# Reading mutations at a nanobody interface with a YpeB-like protein

The target, a YpeB-like protein from Pseudoroseicyclus aestuarii (possibly a single domain of it): MVIVMSKPAAPLLHRLAPAGLALGLLLAAAPASAACYADYKAKQDDPLRLHYGVAEISGACERGNAEAQLRQRLADAGWNLLNVLGLFDDSGLEERRDSAGEFYLRF

The starting binder, a 119-residue nanobody: QVQLVESGGGLVQPGGSLRLSCAASGSISSFDLMGWYRQAPGEQRESVASMLSEEDINYADSVKGRFTISRDNAKNTVALQMNSLKPEDTAVYYCHAQVFIGRRLFGYWGQGTQVTVSS

Predicted structure:
């Protein structure tokens, strides 16, 4: 008789791997602390259209990193980054949700 | 409030030229995007030309080389120089403008001006 194990609980988060140096062979992991988000303006050519959006930023929570990531991610979706407006943690998400609309955490 | 007013439409022979102008008035002194759309009878409205800056201009393929968009930010106007006009350019032409106020994107349309290219 085989006892089927219960499904493992899905991880609640897609956060970074645990921080710390176990056995010294672990790849460097970013801290599993505060998430980083950016809001931004973008455009699409042909036709020329604008949008405001909110995106999660991985790695360093700095304007240069956000710009590099968003430029690539938006381009993959046919958009061109105009500029990053600001960087913020989870506490800045709700106030930006309505303004971002369909571009809220989409890319 | 914001109002966009087009001018310069009319009737012209094939191969002729027209210059459309759009003046923006009201509480918005500068727009992020200004441009022109057109709608022919029985068709959907389509983008003709649009402009964020002198370095960021888009034209529909059908008008490239014939139409030129320009802006005068001091006067808050946008113009469309239309050369070598063809019967298929016949449409109502609409001025369009967009602006970010904070994080919100607002868009405005003019009432339209008729352009008719006919012999």
């Amino acid at each position: 008789m085989v006892i089927v194990m219960s499904k493992p609980a899905a991880p609640l988060l897609h956060r970074l791997a645990p921080a710390g140096l176990a056995l010294g062979l672990l790849l460097a992991a970013a801290p599993a602390s505060a998430a980083c988000y950016a809001d931004y303006k973008a455009k699409q050519d042909d036709p020329l259209r604008l949008h405001y959006g909110v995106a999660e930023i991985s790695g360093a929570c700095e304007r240069g990193n956000a710009e590099a990531q968003l430029r690539q991610r938006l381009a993959d979706a046919g958009w061109n980054l105009l500029n990053v407006l600001g960087l913020f943690d989870d506490s800045g998400l709700e106030e930006r949700r309505d303004s971002a609309g369909e571009f809220y955490l989409r890319f | 409030q914001v109002q966009l007013v087009e001018s310069g439409g009319g009737l012209v022979q094939p191969g002729g030229s027209l210059r459309l102008s759009c003046a923006a008035s009201g509480s918005i002194s500068s727009f992020d995007l200004m441009g022109w759309y057109r709608q022919a009878p029985g068709e959907q409205r389509e983008s003709v030309a649009s402009m964020l800056s002198e370095e960021d201009i888009n034209y529909a393929d059908s008008v490239k080389g014939r139409f030129t968009i320009s802006r005068d930010n001091a006067k808050n106007t946008v113009a469309l120089q239309m050369n070598s006009l063809k019967p298929e350019d016949t449409a109502v032409y609409y001025c369009h403008a967009q602006v970010f106020i904070g994080r919100r994107l607002f868009g405005y349309w003019g009432q339209g001006t008729q352009v008719t290219v006919s012999s």

The site on the target comprises strand residues Asp39, Lys41, Lys43 and Arg49 through Tyr52, a loop from Asp45 to Leu48, and helical residues Glu95, Arg96 and Ser99. Numbering runs sequentially along each chain, without an antibody scheme.

At the start, the binder's Leu33 (CDR1) and Leu52 (CDR2) rest against target Leu48 and Leu50. Binder Asp56 and Asn58 in CDR2 meet target Lys43 and Asp46, respectively, while CDR3 contributes Phe100, Arg103 and Leu105.

However plausible they look, the structures and binding effects here are computed, not measured. Each candidate mutates the best binder so far, called the reference, and is compared with it.

## 1. p.Asp56Glu and p.Phe100Ile

The predicted effect of p.Asp56Glu with p.Phe100Ile on binding is negative. In CDR2, the longer Glu56 keeps the salt bridge to target Lys43 and escapes the like charge of target Asp45. In CDR3, Phe100 lies against target Lys41, Leu50, His51 and Tyr52, whereas Ile100 reaches only Lys41 and Tyr52. Binder Asp32 gains a salt bridge to target Lys41, but binder Asn58 leaves target Asp46. The lost ring is a likely cause, though this pair cannot separate the mutations.

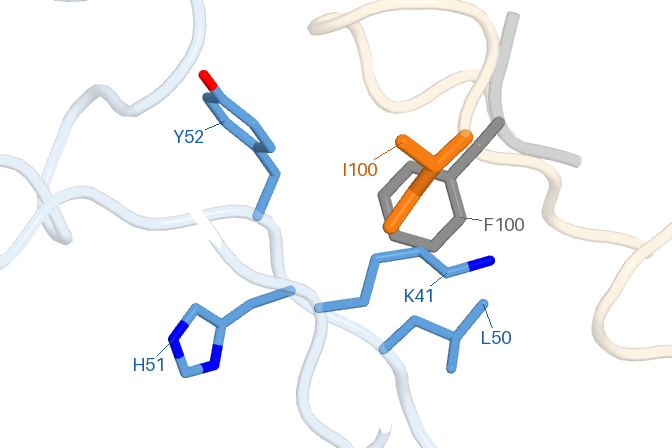
Binder p.Phe100Ile beside target Lys41, Leu50, His51 and Tyr52, with the old side chain gray, the new one orange and target residues blue. Each close-up shows one of several predicted models, with close polar atoms joined by dashes; only those that persist from model to model count as bonds in the text.

## 2. p.Phe100Gln

Under p.Phe100Gln, modelled binding to the target is worse. Glutamine only grazes target Lys41, Tyr52 and Leu85, and binder Asn58 again loses target Asp46. A flexible, polar side chain seems a poor substitute for a flat ring that can cover aromatic neighbours and the hydrocarbon stem of a lysine.

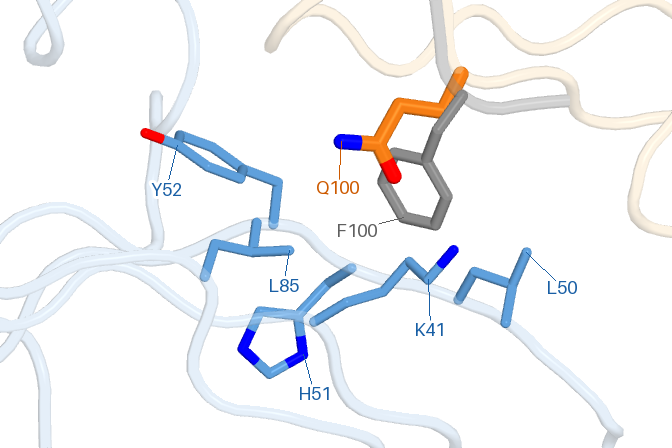
Binder p.Phe100Gln with target Lys41, Leu50, His51, Tyr52 and Leu85.

## 3. p.Gln98Ile and p.Phe100Asp

The binder bearing p.Gln98Ile and p.Phe100Asp is predicted to engage the target far less tightly than the reference does. These CDR3 mutations replace a glutamine that brushes target Leu50 and the well-packed phenylalanine. The complex cannot be modelled reliably, so the new contacts are unknown. Burying a carboxylate in the ring's place would probably be costly, but Ile98 may also contribute.

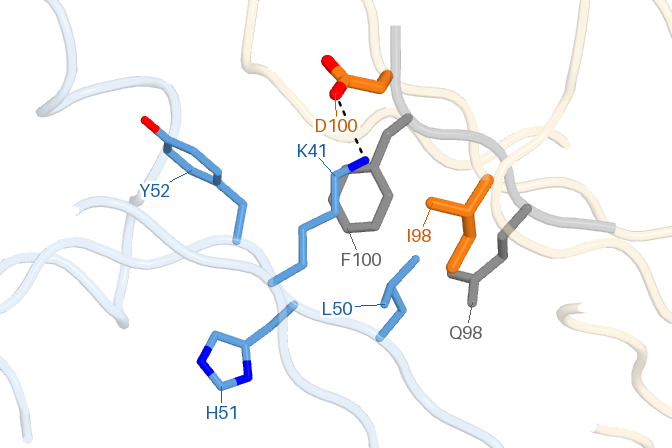
Binder p.Phe100Asp and p.Gln98Ile with target Lys41, Leu50, His51 and Tyr52.

## 4. p.Arg103Leu

Carrying p.Arg103Leu, the binder is expected to attach with about equal firmness. Arg103 in CDR3 packs against target Tyr52 and Arg96 and forms a salt bridge with target Glu95, while leucine retains only Tyr52. Losing that attraction may be offset by relieving the repulsion from Arg96. The reference keeps arginine.

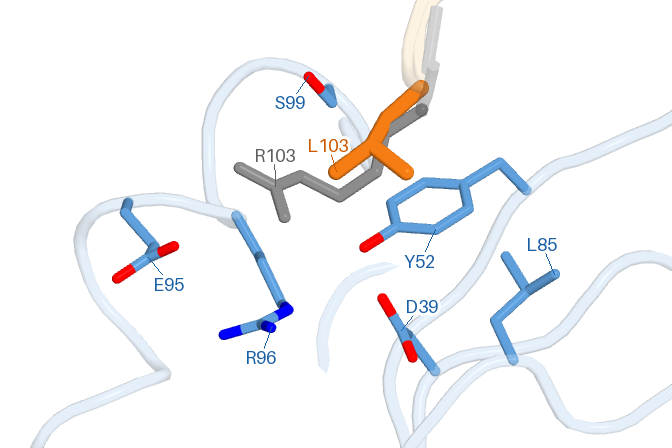
Binder p.Arg103Leu with target Asp39, Tyr52, Glu95 and Arg96.

## 5. p.Phe100Ile

Variant p.Phe100Ile is predicted to be affinity-lowering. As in candidate 1, isoleucine holds target Lys41 and Tyr52 but gives up Leu50 and His51. A new backbone hydrogen bond from binder Arg103 to target Ser99 does not make up the difference. This mutation is enough to cause a setback alone, suggesting that position 100 needs the ring's shape as well as hydrophobicity.

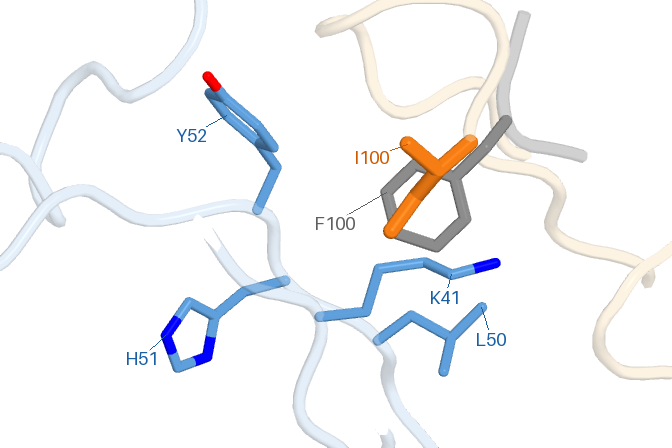
Binder p.Phe100Ile with target Lys41, Leu50, His51 and Tyr52.

## 6. p.Leu105Gly

The computed effect of p.Leu105Gly on binding is strongly negative. Leu105 in CDR3 sits against target Leu50, and with glycine no dependable arrangement of the complex emerges. Removing the side chain probably both uncovers a hydrophobic surface and loosens the loop that presents binder Phe100.

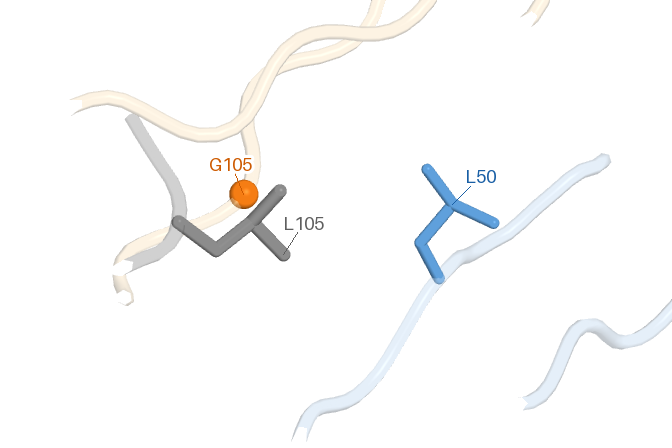
Binder p.Leu105Gly with target Leu50.

## 7. p.Ser50Asn

Under p.Ser50Asn, predicted binding is essentially unaffected. Binder Ser50 in CDR2 just reaches target Leu48, and asparagine makes fuller contact. There is apparently room for it, but a polar amide may gain little against a leucine. Serine stays.

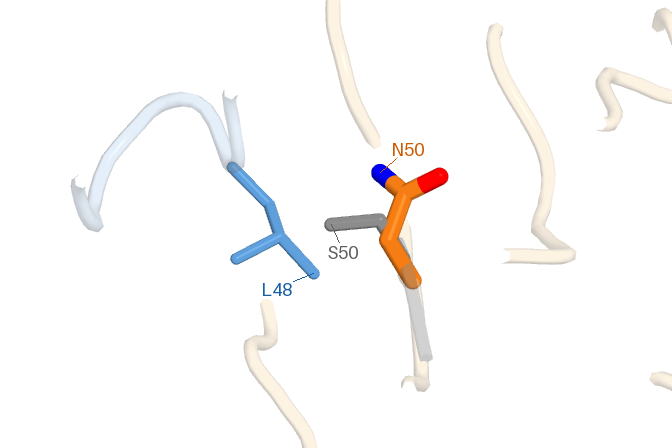
Binder p.Ser50Asn with target Leu48.

## 8. p.Leu105Arg

The binder bearing p.Leu105Arg is modelled as engaging the target less tightly than the reference does. Arginine still lies against target Leu50 and adds a hydrogen bond to its backbone. That bond may not repay the cost of drawing a charged group out of water and into a place suited to leucine.

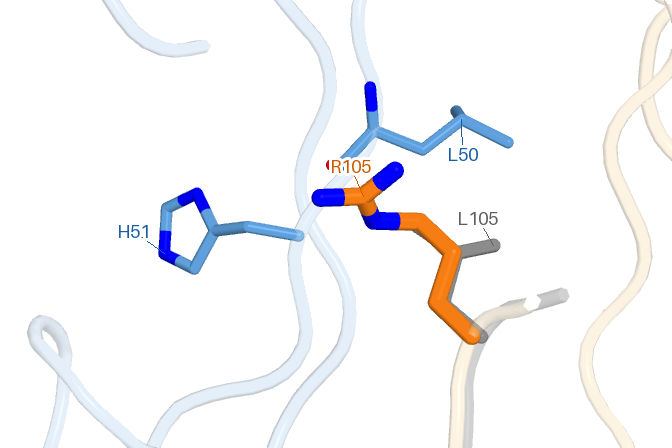
Binder p.Leu105Arg with target Leu50 and His51.

## 9. p.Ser50Met and p.Phe100Gln

Carrying p.Ser50Met and p.Phe100Gln, the binder is expected to attach less firmly. Binder Met50 settles against target Leu48, while binder Leu52 loses its contact there. Gln100 again merely skims target Lys41, Tyr52 and Leu85. Since Gln100 is unfavorable alone, we learn only that methionine does not rescue it.

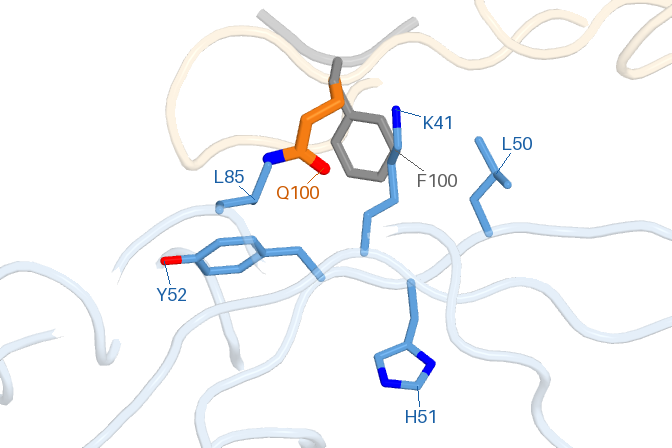
Binder p.Phe100Gln with target Lys41, Leu50, His51, Tyr52 and Leu85.

## 10. p.Ser30Arg

Variant p.Ser30Arg is predicted to be affinity-enhancing and becomes the reference. Neither residue at this CDR1 position makes a lasting contact with the target, so direct contacts do not explain the gain.

The interface shifts elsewhere. Binder Ser50 and Asn58 gain hydrogen bonds to the backbone of target Leu48 and Asp45, respectively. Meanwhile binder Leu52 leaves target Leu48, binder Phe100 leaves target His51, and binder Arg103 loses its salt bridge to target Glu95. An indirect effect on loop shape or overall charge is possible.

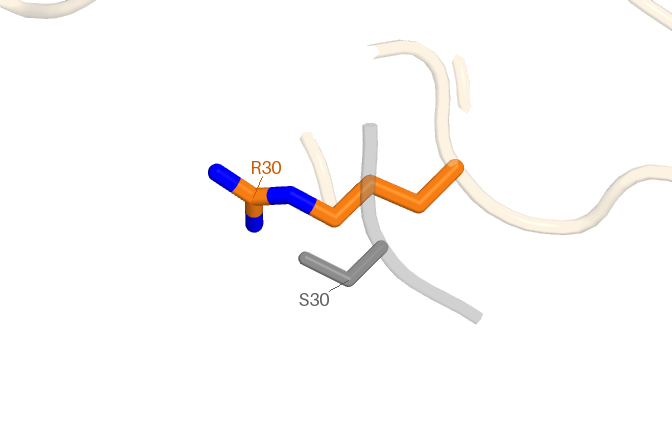
Binder p.Ser30Arg, with no target residue near enough to draw.

## 11. p.Leu52Ile and p.Gln98Glu

The predicted effect of p.Leu52Ile with p.Gln98Glu on binding is positive, and both are carried forward. Binder position 52 trades contact with target Leu50 for Leu48. In the reference, Gln98 hydrogen-bonds to the backbone of target Leu50, and the similarly sized glutamate keeps that bond while adding a salt bridge to target Arg49. Binder Leu33 now also reaches Arg49, and binder Phe100 regains target His51. The charge pairing is an appealing explanation, but neither mutation is isolated.

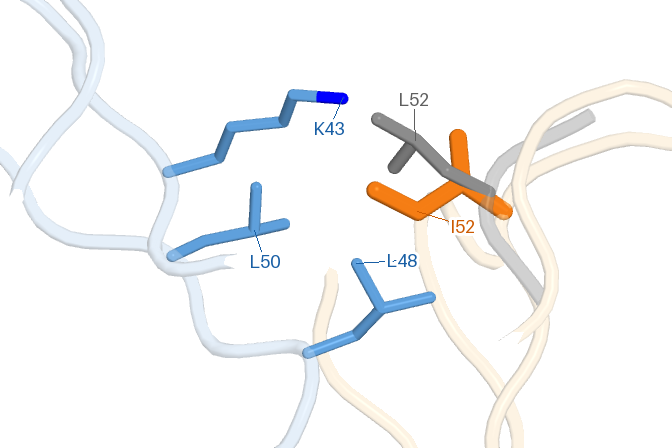
Binder p.Leu52Ile with target Lys43, Leu48 and Leu50.

## 12. p.Arg104Pro

Under p.Arg104Pro, modelled binding is better, and proline joins the reference. Both side chains at this CDR3 position rest against target Ser99, and the only contact gained is packing between binder Asp56 and target Lys43. With so little change in contacts, the benefit may come from proline's ring restricting the backbone and holding the loop near its bound shape.

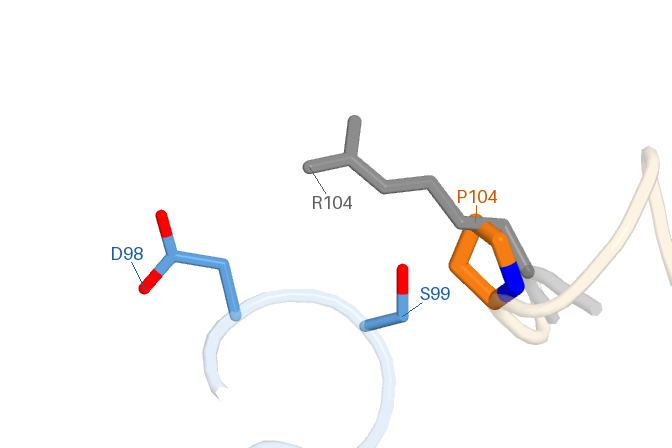
Binder p.Arg104Pro with target Asp98 and Ser99.

## 13. p.Glu98Asp

The binder bearing p.Glu98Asp is predicted to engage the target about as tightly as the reference does. The shorter aspartate loses both the salt bridge to target Arg49 and the hydrogen bond to the backbone of target Leu50, which it now only brushes. Those specific bonds therefore seem dispensable, although a negative charge near Arg49 may still help. Glutamate is retained.

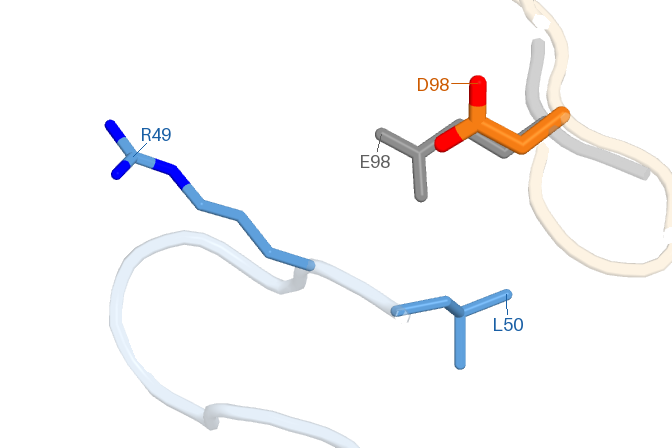
Binder p.Glu98Asp with target Arg49 and Leu50.

## 14. p.Asn58Leu and p.Leu105Val

Carrying p.Asn58Leu and p.Leu105Val, the binder is expected to attach less firmly. Asn58 in CDR2 hydrogen-bonds to target Asp46 and packs against Asp46 and Leu48. Leucine touches Asp46 and Pro47 but cannot supply that bond. In CDR3, Val105 keeps target Leu50 and adds His51. Placing a nonpolar group beside an aspartate could be the problem, as could the shorter valine.

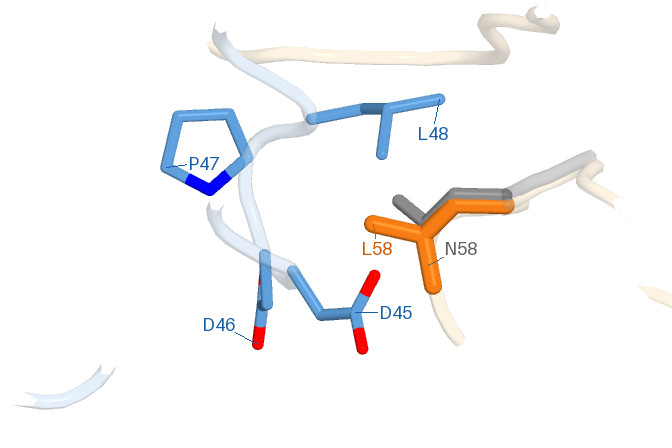
Binder p.Asn58Leu with target Asp45, Asp46, Pro47 and Leu48.

## 15. p.Asp32Asn

Variant p.Asp32Asn is computed to be roughly affinity-preserving. Both residues at this CDR1 position make only glancing contact with target Leu50. Removing the charge while keeping the shape seems to matter little here, and the reference is unchanged.

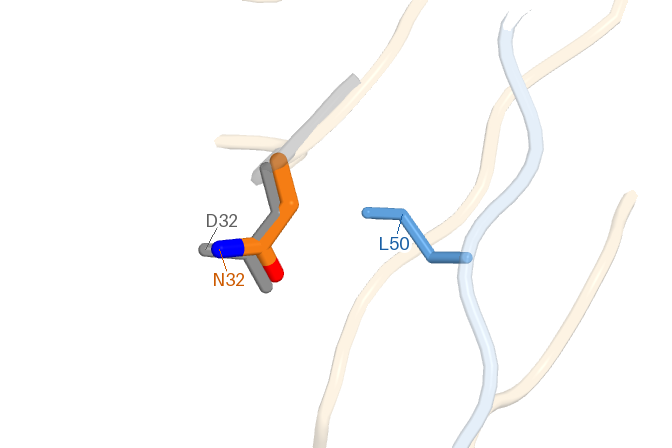
Binder p.Asp32Asn with target Leu50.

## 16. p.Ile52Leu and p.Glu98Ala

The predicted effect of p.Ile52Leu with p.Glu98Ala on binding is negative. The restored binder Leu52 touches target Lys43 and Leu50 as well as Leu48. Ala98 has no persistent contact, giving up the bonds to target Arg49 and Leu50, and binder Leu33 also loses Arg49. Aspartate gave up the same bonds without penalty, so the lost charge, the smaller side chain or the return to leucine may be responsible.

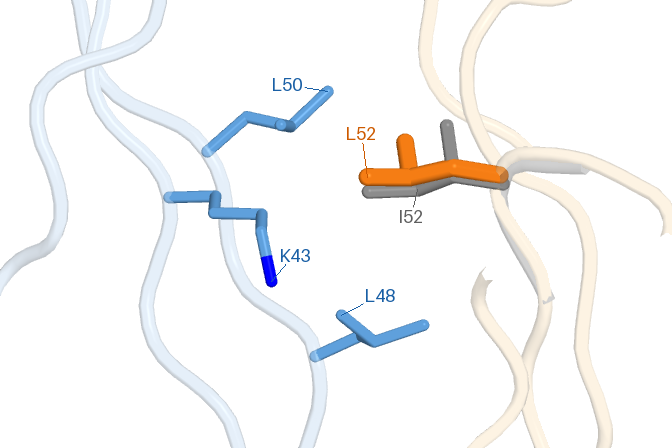
Binder p.Ile52Leu with target Lys43, Leu48 and Leu50.

## 17. p.Asp32Tyr

Under p.Asp32Tyr, modelled binding is far worse. Where aspartate grazes target Leu50, tyrosine packs against target Lys41, Asn83 and Leu85 and hydrogen-bonds to Asn83. These contacts belong to a different binding orientation, however, so they are not simple additions to the old interface. Given that asparagine is tolerated, the ring's bulk is the likely difficulty.

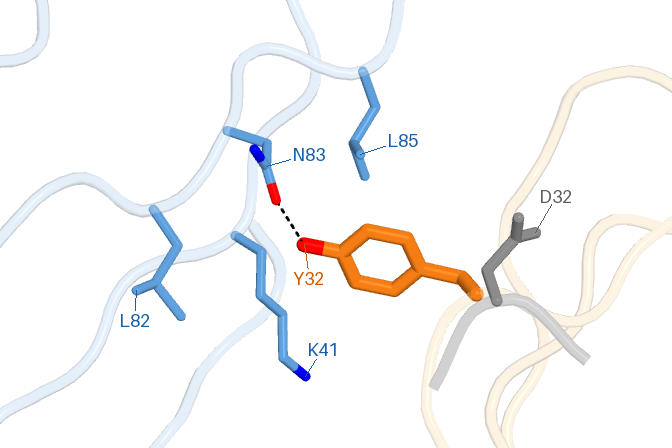
Binder p.Asp32Tyr with target Lys41, Leu82, Asn83 and Leu85, the old binder overlaid on the new pose.

## 18. p.Phe100Ile and p.Leu105Arg

The binder bearing p.Phe100Ile and p.Leu105Arg is predicted to engage the target far less tightly than the reference does. Ile100 this time reaches the same target residues as phenylalanine, so touching the same neighbours evidently does not guarantee the same fit. Arg105 hydrogen-bonds to the backbone of target Leu50 but no longer packs against it, and binder Glu98 loses its bonds to target Arg49 and Leu50. Each mutation was unfavorable alone in the starting binder, and their costs probably combine.

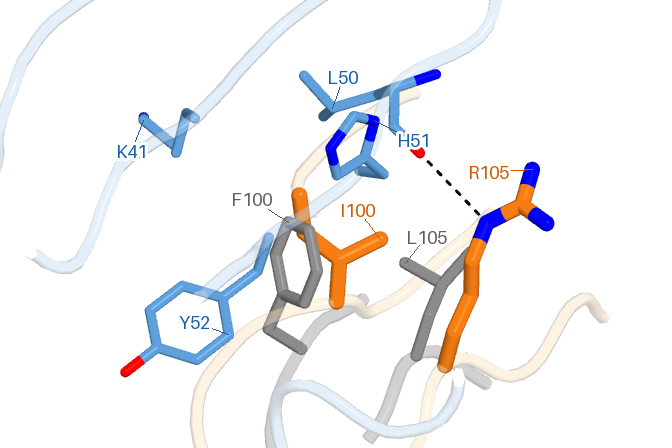
Binder p.Phe100Ile and p.Leu105Arg with target Lys41, Leu50, His51 and Tyr52, the old binder overlaid on the new pose.

## 19. p.Ser50Thr

Carrying p.Ser50Thr, the binder is expected to attach much less firmly. Serine and threonine both lie against target Leu48, so the contacts do not account for the large drop. Branching next to the backbone may crowd this CDR2 position in a way that asparagine does not, although asparagine was tried in an earlier reference.

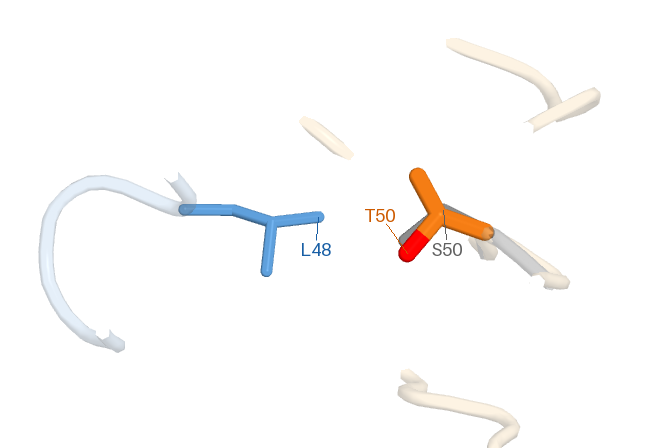
Binder p.Ser50Thr with target Leu48, the old binder overlaid on the new pose.

## What this target wants from a binder

The best design overall is candidate 12, carrying p.Ser30Arg, p.Leu52Ile, p.Gln98Glu and p.Arg104Pro. Its interface is modelled with confidence, and it is predicted to bind far better than the starting nanobody.

Its sequence: QVQLVESGGGLVQPGGSLRLSCAASGSISRFDLMGWYRQAPGEQRESVASMISEEDINYADSVKGRFTISRDNAKNTVALQMNSLKPEDTAVYYCHAEVFIGRPLFGYWGQGTQVTVSS

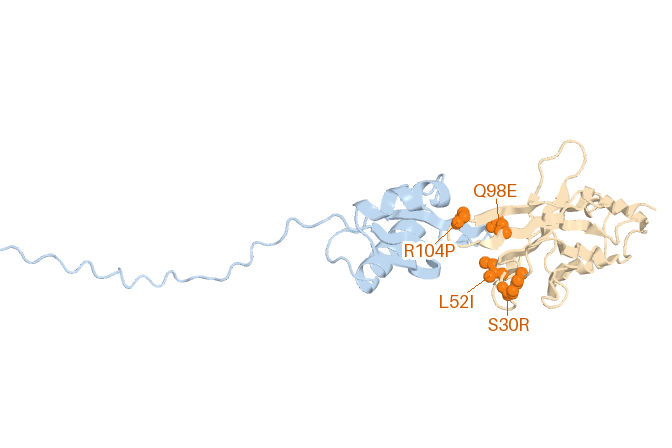
The final complex, with the target pale blue, the binder pale orange and side chains that differ from the start as orange spheres.

The predictions favor a hydrophobic core around target Leu48, Leu50 and Tyr52. The binder supplies an aromatic ring at 100, spanning target Lys41, Leu50, His51 and Tyr52, and a leucine at 105 against target Leu50. Every candidate that replaces either fares worse. Binder Leu33 and Ile52 cover target Leu48, although neither is tested alone.

Around that core, the favored design matches the target's polar groups: binder Glu98 faces target Arg49, binder Asp56 faces target Lys43, and binder Asn58 hydrogen-bonds to target Asp46. Aspartate serves about equally at 98. Binder Arg103 ends up bridging target Asp39 and Glu95, yet leucine is tolerated there in the starting binder. The predictions also favor proline at 104, perhaps for rigidity, and arginine at 30, for reasons the contacts leave open.

They disfavor isoleucine or glutamine at binder position 100, glycine or arginine at 105, a bulky ring at 32 and threonine at 50. An added hydrogen bond or contact is not reliably a predicted gain, particularly when it disturbs the packing around target Leu50.